# Mutations in a designed minibinder against an Aspergillus SIMPL domain-containing protein

The target is a SIMPL domain-containing protein from Aspergillus.

Target sequence: MAPITITVTGNSSIDARPEQAVLSLQVKSDGPSKDIVSKEATATANQVQQTFKELQAESSPPVSAFSTQSVRSGSEVPRDNDGNPRERVYFSQISFEATFHDFERLGQVTGRLSAHPNIEICNVDWRLTDATKKDLSSRARKQAMVDAIQKAKDYADVIGREVVPVEITDTDCSYGYPPRMMANCMAAPGLGAEDEREDLDLTPRNIDVTNSVQVNFKGE

Starting binder, the first template: DDYEAVYEDGELEAYDEDGEELFALPIFDDDISKVIPEFDEDDDILTIYLLYANGSYQKIEYYEVDD

Predicted complex (target, then binder):
């Protein structure tokens, strides 16, 4: 019998529970007085810093990392519906990021911080550690190869042949993270964003680790 | 003149070219050994690098927006 070539794509998908939650939050202040805006933002930022200092000082800290990410300040002249300028508005925004591994504590802390009128919870990103990513990538590659072998064997069984892999083309694994919450924290102060905190979903979301491999087999 | 940044007693202070304070923020991290300001004239972004003794770092970006 003449040899045959079978080319298949093996696929794998592993659902993984998140190990980390990266919380993004902002302190915002705006108003007609630059001095008041600046003082209000700084006082609120001090409360954020103190909150996370206390969390990290616990005997079993629920937070492994906390940092200030950016400071954005300035002013603008808003316009009314007729395009006429209104009183100048000053603003200050300070962005923070915190990494939680205790998700119950994440809920408690976000609830506490959300009570402050100048604090906005922007986003939660669900993540895996680098060690888990490495392990799941290896497992996803192995599962993709098993899938390719089974596909090739299915074809070979129908035609009465046996198959041997002769070429494997690797691809990188993909990580399917949940979409980030839409960035109501990126809106300029005083612009028509409404109370969108009600849309923030703090339920932990699984991360989808996928791989595809293309394999050529010879049938004999 | 260049931008300046100082980290002391848990507070980060940043100053513009004229010595005017841009901001002063609490940063509670006793392990910071040095701070380095870097201004990108093309983007008008001041980046402050918070350096650790082992060579790792964090960064804070400062943006100023006026119409």
């Amino acid at each position: 019998m003449a040899p045959i070539t079978i080319t298949v794509t093996g696929n794998s998908s592993i659902d993984a529970r998140p190990e980390q939650a990266v919380l993004s939050l902002q302190v915002k202040s705006d108003g007609p007085s630059k001095d008041i805006v600046s003082k209000e933002a700084t006082a609120t930022a001090n409360q954020v810093q103190q909150t996370f200092k206390e969390l990290q000082a616990e005997s079993s800290p629920p937070v492994s990392a906390f940092s200030t990410q950016s400071v954005r300040s300035g002013s603008e002249v808003p316009r009314d519906n007729d395009g006429n300028p209104r009183e100048r508005v000053y603003f200050s925004q300070i962005s923070f990021e915190a990494t939680f591994h205790d998700f119950e504590r994440l809920g408690q802390v976000t609830g506490r911080l959300s009570a402050h009128p100048n604090i906005e919870i922007c986003n939660v990103d669900w993540r895996l550690t680098d060690a888990t990513k490495k392990d799941l990538s290896s497992r996803a590659r192995k599962q993709a190869m098993v899938d390719a072998i089974q596909k090739a064997k299915d074809y070979a069984d129908v035609i009465g042949r046996e198959v041997v892999p002769v070429e494997i083309t690797d691809t990188d694994c993909s990580y399917g993270y949940p979409p980030r919450m839409m960035a109501n924290c990126m809106a300029a102060p005083g612009l028509g964003a409404e109370d969108e905190r009600e849309d923030l979903d703090l339920t932990p979301r699984n991360i989808d680790v996928t791989n595809s491999v293309q394999v050529n087999f010879k049938g004999e | 003149d260049d931008y300046e940044a100082v980290y002391e007693d848990g507070e980060l202070e940043a100053y513009d070219e004229d010595g005017e304070e841009l901001f002063a923020l609490p940063i509670f991290d006793d392990d910071i050994s040095k701070v380095i300001p870097e201004f990108d004239e093309d983007d008008d972004i001041l980046t402050i690098y918070l350096l650790y003794a082992n060579g790792s770092y964090q960064k804070i970006e400062y943006y100023e927006v006026d119409d």

Every structure and every binding outcome described here is computed; none has been measured.

## Isoleucine 27 to aspartate

Isoleucine 27 to aspartate: probably a worse binder. Residue 27 lies in the loop after the binder's third strand, where the template's isoleucine packs against the target's Thr68. The aspartate leaves Thr68 and only grazes Asn46, Gln49, Gln50 and Lys53 on a target helix. Next to it, the binder's Phe28 loses its backbone hydrogen bond to Gln49 and its packing on Gln49 and Gln50, while Pro26 gains contact with Thr42. A likely reason is that a charged side chain cannot replace the greasy contact that isoleucine makes. The template is unchanged.

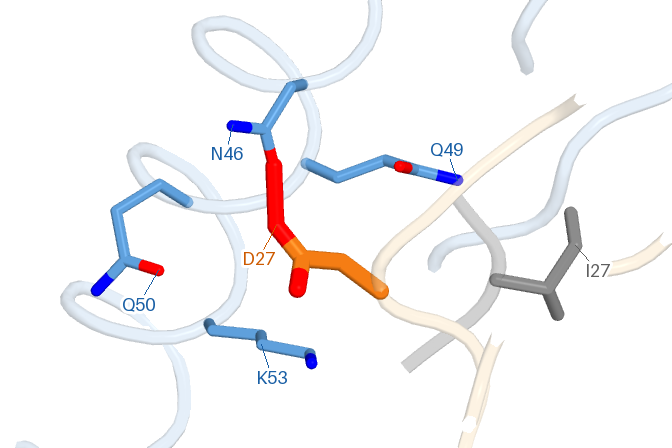
Isoleucine 27 to aspartate, with the old side chain in gray, the new one in orange, and the target's Asn46, Gln49, Gln50 and Lys53 in blue. These views use one predicted model apiece and draw its polar contacts as dashes; a bond that most other predictions lack is treated as absent in the text.

## Aspartate 66 to glutamate

Were the binder to take on the mutation aspartate 66 to glutamate, the predicted result would be no change in binding. Aspartate 66 sits near the end of the sixth strand, and its side chain hydrogen-bonds to both the backbone and the side chain of the target's Ser75. The longer glutamate keeps the negative charge but makes only slight contact with Ser75. Perhaps those hydrogen bonds add little to the predicted affinity. The template stays as it was.

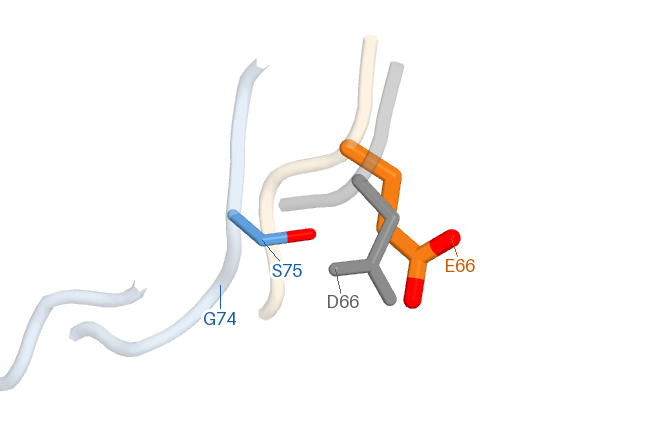
Aspartate 66 to glutamate, shown with the target's Gly74 and Ser75.

## Alanine 24 to asparagine, tyrosine 62 to glutamine, aspartate 66 to asparagine

For the variant combining alanine 24 to asparagine, tyrosine 62 to glutamine and aspartate 66 to asparagine, predicted affinity relative to the template falls by a large margin. In the template, Ala24 on the third strand lies close to the target's Thr42, Tyr62 on the sixth strand packs on Val71 and hydrogen-bonds to Ser73, and Asp66 hydrogen-bonds to Ser75. The model gives the variant no reliable placement on the target, so its new contacts cannot be read. Losing the aromatic ring of Tyr62 may contribute, but the three mutations came together and none can be singled out. The template is retained.

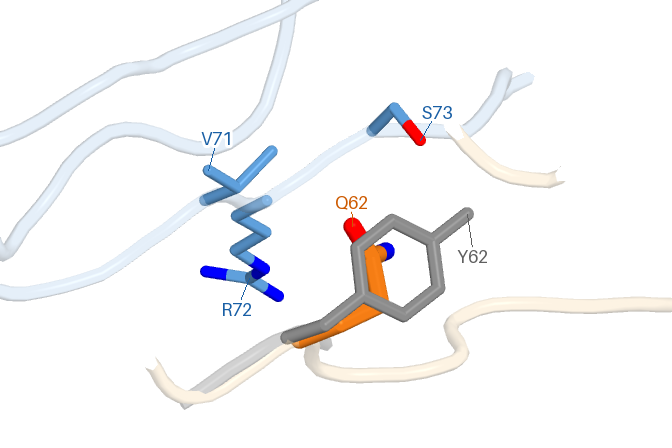
Tyrosine 62 to glutamine, shown with the target's Val71, Arg72 and Ser73.

## Isoleucine 27 to histidine

With the template as the baseline, isoleucine 27 to histidine lowers predicted affinity for the target. The isoleucine's packing on Thr68 disappears, and the histidine merely brushes Gln49. Phe28 again loses its backbone hydrogen bond to Gln49. The binder's Gln58 gains a hydrogen bond to the backbone of Thr68, but this does not rescue the prediction. As with aspartate, a more polar side chain probably serves poorly in place of isoleucine. The template does not change.

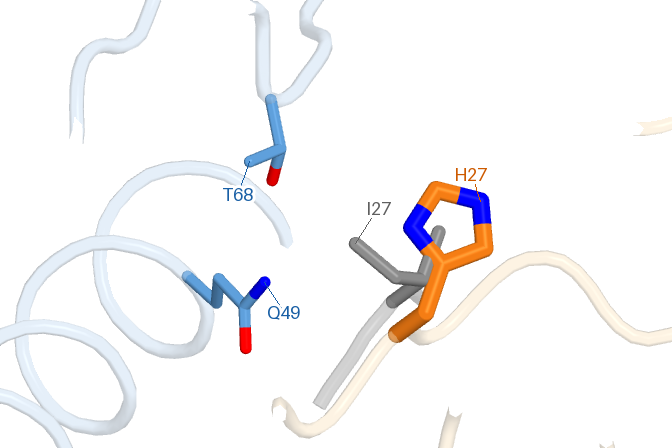
Isoleucine 27 to histidine, shown with the target's Gln49 and Thr68.

## Glutamine 58 to leucine

Bearing the glutamine 58 to leucine mutation, the binder is predicted to bind the target less strongly. Residue 58 opens the interface stretch of the sixth strand, and in the template its glutamine lies lightly against the target's Ser67. The leucine packs more fully on Ser67, yet contacts elsewhere are lost: Ile27 with Thr68, Ile60 with Ser70, and the side-chain hydrogen bond from Asp67 to the backbone of Val77. A greasy side chain against a polar serine is probably a poor exchange. The template remains in place.

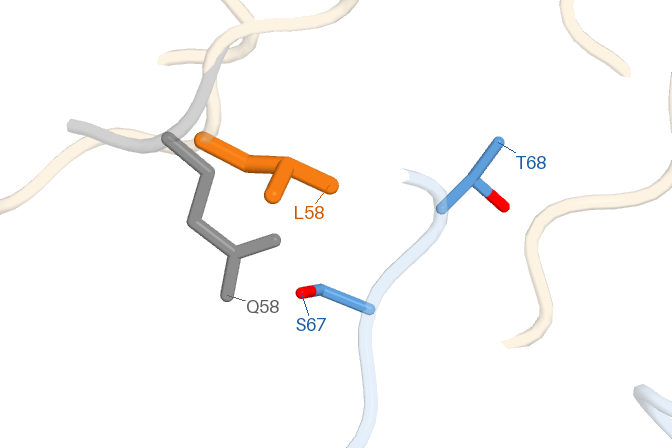
Glutamine 58 to leucine, shown with the target's Ser67 and Thr68.

## Glutamate 11 to tyrosine, aspartate 29 to asparagine, lysine 59 to proline

Once glutamate 11 to tyrosine, aspartate 29 to asparagine and lysine 59 to proline are introduced together, the binder becomes a tighter binder by prediction. Glutamate 11, on the second strand, has no steady contact with the target; the tyrosine comes close to the helix residues Thr42 and Asn46. Position 29, in a loop, touches nothing steadily before or after, and position 59, on the sixth strand, keeps its slight contact with Thr68 and Gln69. Leu25 now packs on Thr68, and Gln58 hydrogen-bonds to that residue's backbone, while Ile27 no longer packs there. The new aromatic contact at position 11 may help, but the gain belongs to the set. All three mutations are carried into the new template.

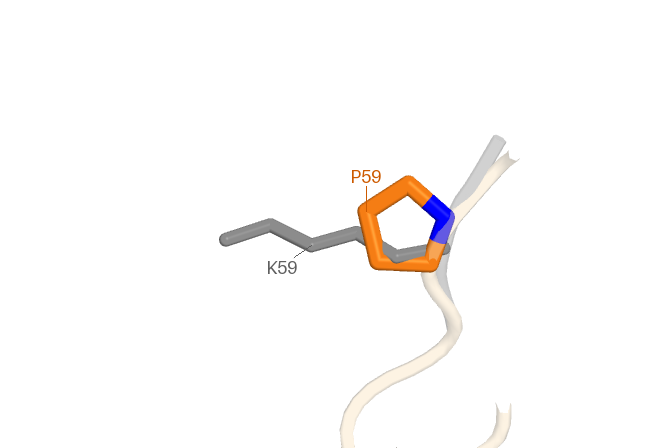
Lysine 59 to proline, at a position with no target residue close enough to be drawn.

## Isoleucine 27 to leucine

Isoleucine 27 to leucine: probably a worse binder. In the current template, Ile27 has only light contact with the target's Gln49 and Thr68, and the leucine has the same. The losses fall around it: Leu25 no longer packs on Val71, Gln58 leaves Ser67, and Phe28 gives up its backbone hydrogen bond to Gln49. Leucine is as greasy as isoleucine, so polarity is not the issue here; its different shape may disturb the neighboring residues. The template carries on unaltered.

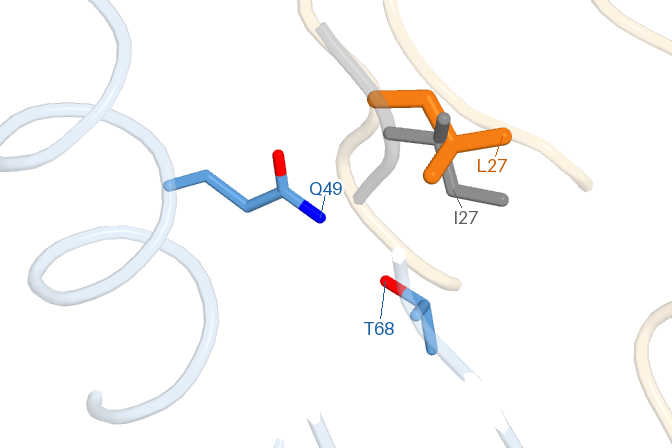
Isoleucine 27 to leucine, shown with the target's Gln49 and Thr68.

## Glutamine 58 to asparagine

Were the binder to take on glutamine 58 to asparagine, the predicted result would be no change in binding. The template's glutamine packs on the target's Ser67 and hydrogen-bonds to the backbone of Thr68. The shorter asparagine gives up the packing but keeps the hydrogen bond. Retaining a polar side chain that can make this bond may be enough to hold the prediction level. The template is kept.

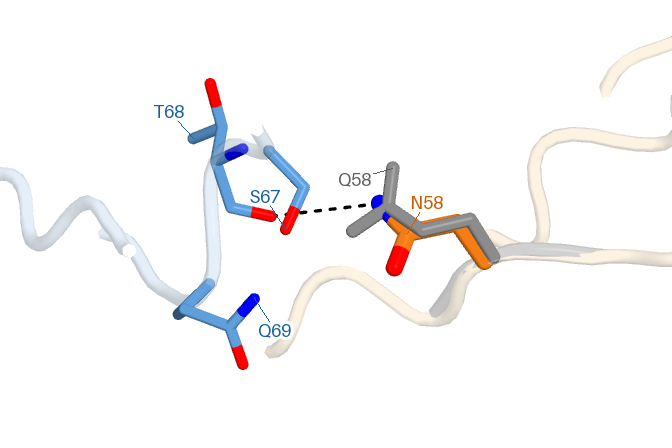
Glutamine 58 to asparagine, shown with the target's Ser67, Thr68 and Gln69.

## Glutamate 61 to leucine, glutamate 64 to isoleucine, valine 65 to leucine

For the variant with glutamate 61 to leucine, glutamate 64 to isoleucine and valine 65 to leucine, predicted affinity relative to the template falls steeply. All three residues lie on the sixth strand. Glu61 pairs through its backbone with the target's Gln69 and Val71, Glu64 sits lightly beside Ser73, and Val65 pairs with Ser73 while packing on Arg72 and Phe91. No dependable placement emerges for the variant, so these contacts cannot be followed. Replacing two charged residues with greasy ones may be part of the problem, though the round does not separate the mutations. The template is not replaced.

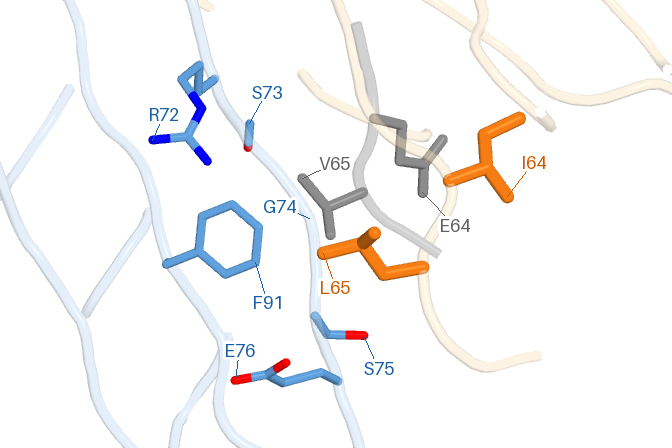
Valine 65 to leucine and glutamate 64 to isoleucine, shown with the target's Arg72, Ser73, Gly74, Ser75, Glu76 and Phe91.

## Leucine 25 to isoleucine

With the template as the baseline, leucine 25 to isoleucine raises predicted affinity for the target. Residue 25 is on the third strand, where the leucine packs on Thr68, Val71 and Ile94. The isoleucine keeps Val71 and Ile94 but releases Thr68, and Tyr11 now packs on Thr42. A greasy side chain still meets the target's two greasy residues, which suits the site, although the contacts do not fully explain why isoleucine does better than leucine. The mutation joins the template.

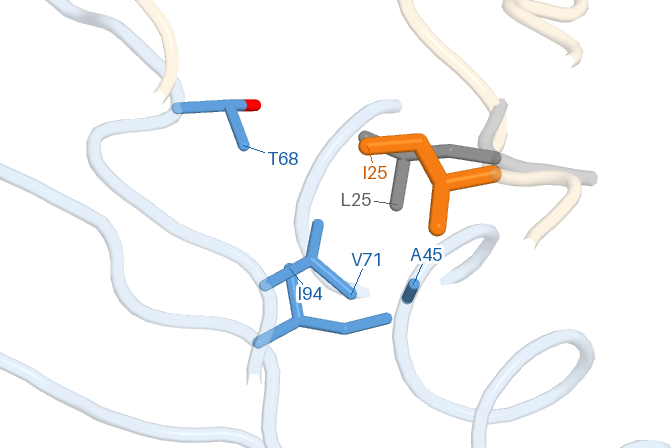
Leucine 25 to isoleucine, shown with the target's Ala45, Thr68, Val71 and Ile94.

## Valine 65 to leucine, aspartate 66 to serine, aspartate 67 to phenylalanine

Bearing valine 65 to leucine, aspartate 66 to serine and aspartate 67 to phenylalanine, the binder is predicted to bind the target with unchanged strength. Residue 65 keeps its backbone pairing with Ser73 and Ser75. Serine 66 loses the aspartate's hydrogen bonds to Ser75. At position 67, in the loop that follows, the aspartate sits near the like-charged Glu76 and hydrogen-bonds to the backbone of Val77; the phenylalanine still packs on Glu76, pairs through its backbone with Ser75 and makes a backbone hydrogen bond to Arg88. The preserved backbone pairing may be what keeps the prediction steady. The template holds.

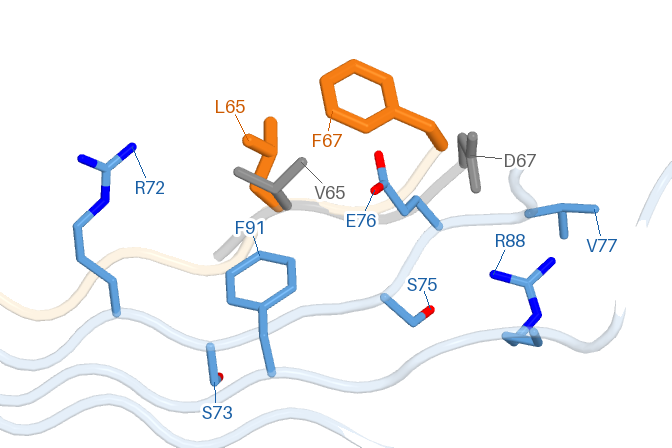
Valine 65 to leucine and aspartate 67 to phenylalanine, shown with the target's Arg72, Ser73, Ser75, Glu76, Val77, Arg88 and Phe91.

## Tyrosine 63 to phenylalanine

Once tyrosine 63 to phenylalanine is introduced, the binder becomes neither a tighter nor a weaker binder in the prediction. Residue 63, on the sixth strand, packs on the target's Ser70 and Arg72 and pairs through its backbone with Val71 and Ser73. Phenylalanine preserves all of this. The aromatic ring probably matters more here than the hydroxyl, which is all the mutation removes. The template is left as it stands.

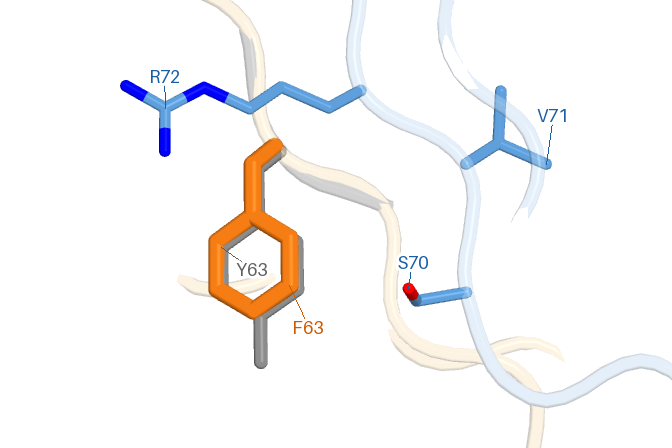
Tyrosine 63 to phenylalanine, shown with the target's Ser70, Val71 and Arg72.

## Proline 37 to glutamate, tyrosine 63 to phenylalanine, glutamate 64 to asparagine

Proline 37 to glutamate, tyrosine 63 to phenylalanine and glutamate 64 to asparagine: probably a much worse binder. Residue 37 lies away from the target in both models. Asparagine 64 packs on Ser75 and hydrogen-bonds to its backbone, whereas the glutamate only skims Ser73. The binder also moves: the backbone of residue 63 now pairs with Ser73 and Ser75 instead of Val71 and Ser73, and Tyr11, Phe23 and Phe28 lose their packing on Thr42, Val71 and Asn46. The new contact at Ser75 may come at the expense of the rest of the interface, though this round cannot assign the cause. The template persists.

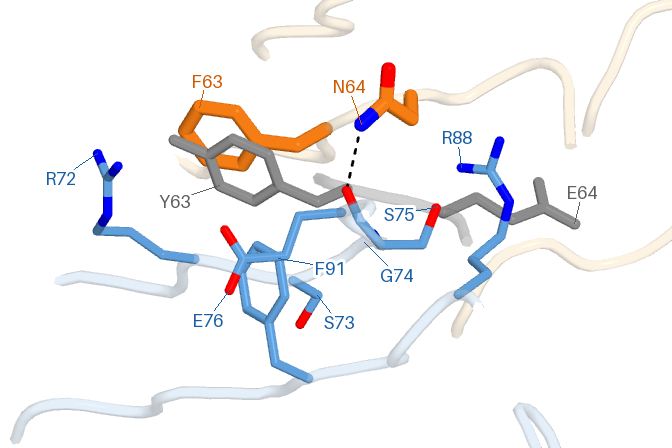
Tyrosine 63 to phenylalanine and glutamate 64 to asparagine, shown with the target's Arg72, Ser73, Gly74, Ser75, Glu76, Arg88 and Phe91.

## Glutamate 64 to asparagine

Were the binder to take on glutamate 64 to asparagine alone, the predicted result would be a large loss of binding. The asparagine again packs on Ser75 and hydrogen-bonds to its backbone, and the binder again shifts. Phe23 leaves Val71, and Pro26 loses both its packing on Asn46 and its backbone hydrogen bond to Gln49; new contacts with Thr42, Ala45 and Thr68 do not compensate. This one mutation is thus enough for a large predicted loss, probably because the small polar side chain settles on Ser75 in a displaced pose. The template goes forward without it.

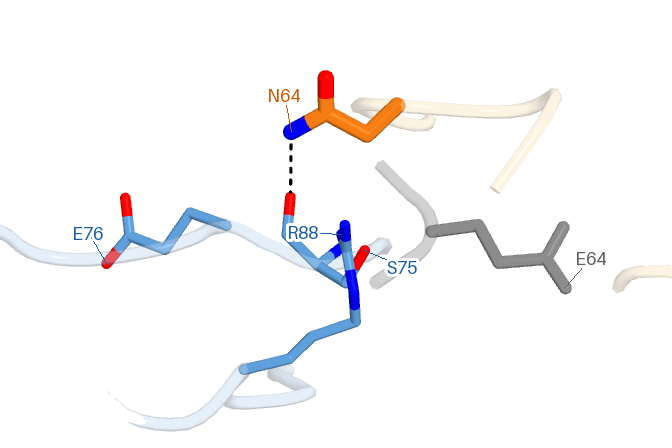
Glutamate 64 to asparagine, shown with the target's Ser75, Glu76 and Arg88.

## Valine 35 to isoleucine, tyrosine 57 to valine, glutamate 64 to asparagine

For the variant with valine 35 to isoleucine, tyrosine 57 to valine and glutamate 64 to asparagine, predicted affinity relative to the template falls far. Residues 35 and 57 have no steady contact with the target before or after. Asparagine 64 once more takes hold of Ser75, while Phe28 loses its packing on Asn46 and Gln50, and Gln58 leaves Ser67. The asparagine is the likely source of the loss, given its effect alone, but the other two may add to it. The template survives the round.

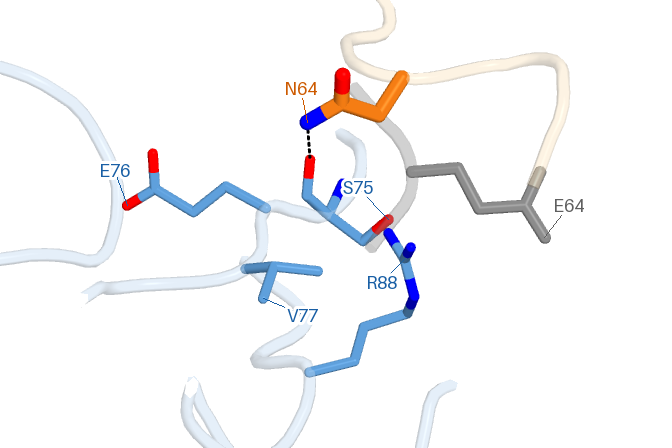
Glutamate 64 to asparagine, shown with the target's Ser75, Glu76, Val77 and Arg88.

## Isoleucine 32 to valine

With the template as the baseline, isoleucine 32 to valine lowers predicted affinity for the target severely. Residue 32 is in a loop and does not steadily touch the target with either side chain. The only listed change is that Gln58 no longer packs on Ser67, a loss that asparagine 58 shows without penalty. The contacts therefore do not explain the result; the smaller valine may support the binder's own structure less well. The template is preserved.

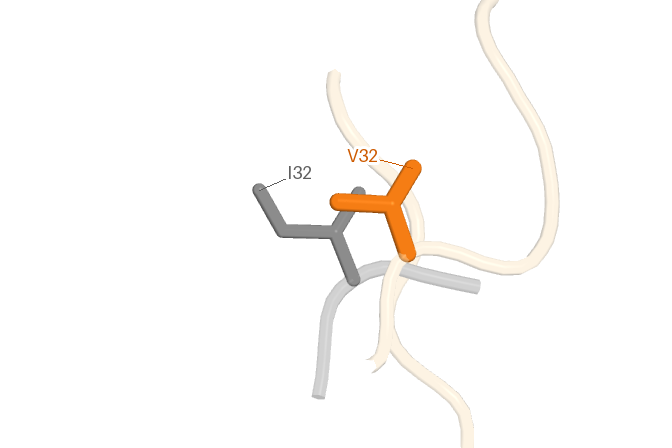
Isoleucine 32 to valine, at a position with no target residue close enough to be drawn.

## Tyrosine 52 to phenylalanine, tyrosine 63 to phenylalanine, glutamate 64 to asparagine

Bearing tyrosine 52 to phenylalanine, tyrosine 63 to phenylalanine and glutamate 64 to asparagine, the binder is predicted to bind the target with unchanged strength. Residue 52, on the fifth strand, stays clear of the target. Phenylalanine 63 retains the tyrosine's packing and backbone pairing, and asparagine 64 rests only lightly near Ser73 and Gly74, without the hold on Ser75. That difference may be why the asparagine costs nothing here, though what brings it about is unclear. The template is final as it stands.

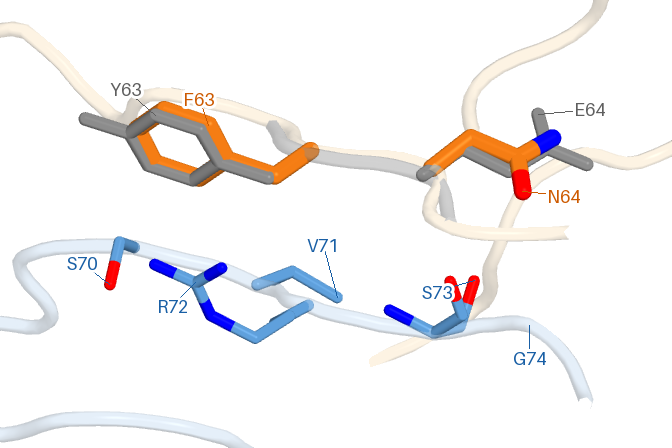
Tyrosine 63 to phenylalanine and glutamate 64 to asparagine, shown with the target's Ser70, Val71, Arg72, Ser73 and Gly74.

## The best design

The best design is the template formed by leucine 25 to isoleucine on top of glutamate 11 to tyrosine, aspartate 29 to asparagine and lysine 59 to proline. Its predicted affinity is far better than that of the starting binder.

Final binder: DDYEAVYEDGYLEAYDEDGEELFAIPIFNDDISKVIPEFDEDDDILTIYLLYANGSYQPIEYYEVDD

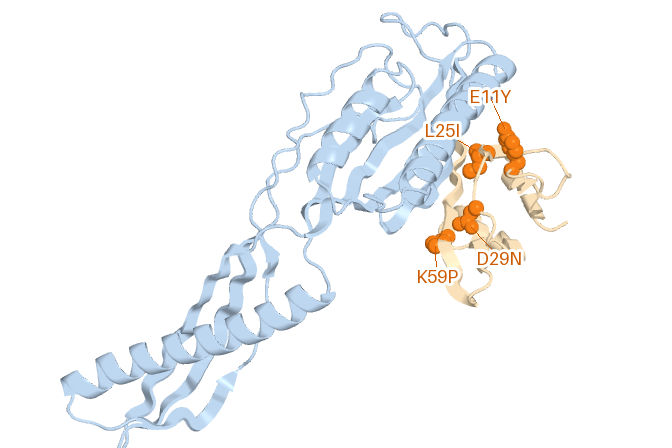
The whole final complex, with the target in pale blue, the binder in pale orange, and the side chains that differ from the start as orange spheres.

## What this target wants from a binder

The predictions favor a binder whose sixth strand pairs with the target strand from Gln69 to Ser75, through the backbones of residues 61, 63 and 65. Position 63 wants an aromatic ring, with or without the hydroxyl. Position 58 suits a polar side chain able to reach the backbone of Thr68; leucine there is predicted to be worse.

Beside that strand, Val71 and Ile94 call for greasy side chains, supplied by Phe23 and Ile25. The helix from Thr42 to Lys53 receives Tyr11, Pro26 and Phe28. Position 27 favors isoleucine: aspartate, histidine and leucine are all predicted to weaken binding, and each costs Phe28 its backbone hydrogen bond to Gln49.

At position 66 the side-chain hydrogen bonds to Ser75 look dispensable, since glutamate is tolerated alone and serine within a combination. Asparagine at 64 is best avoided, being harmful alone and harmless only in one combination. Isoleucine 32 is best kept despite lying off the interface. Greasy replacements at 61 and 64 remain suspect, but they were only tried together.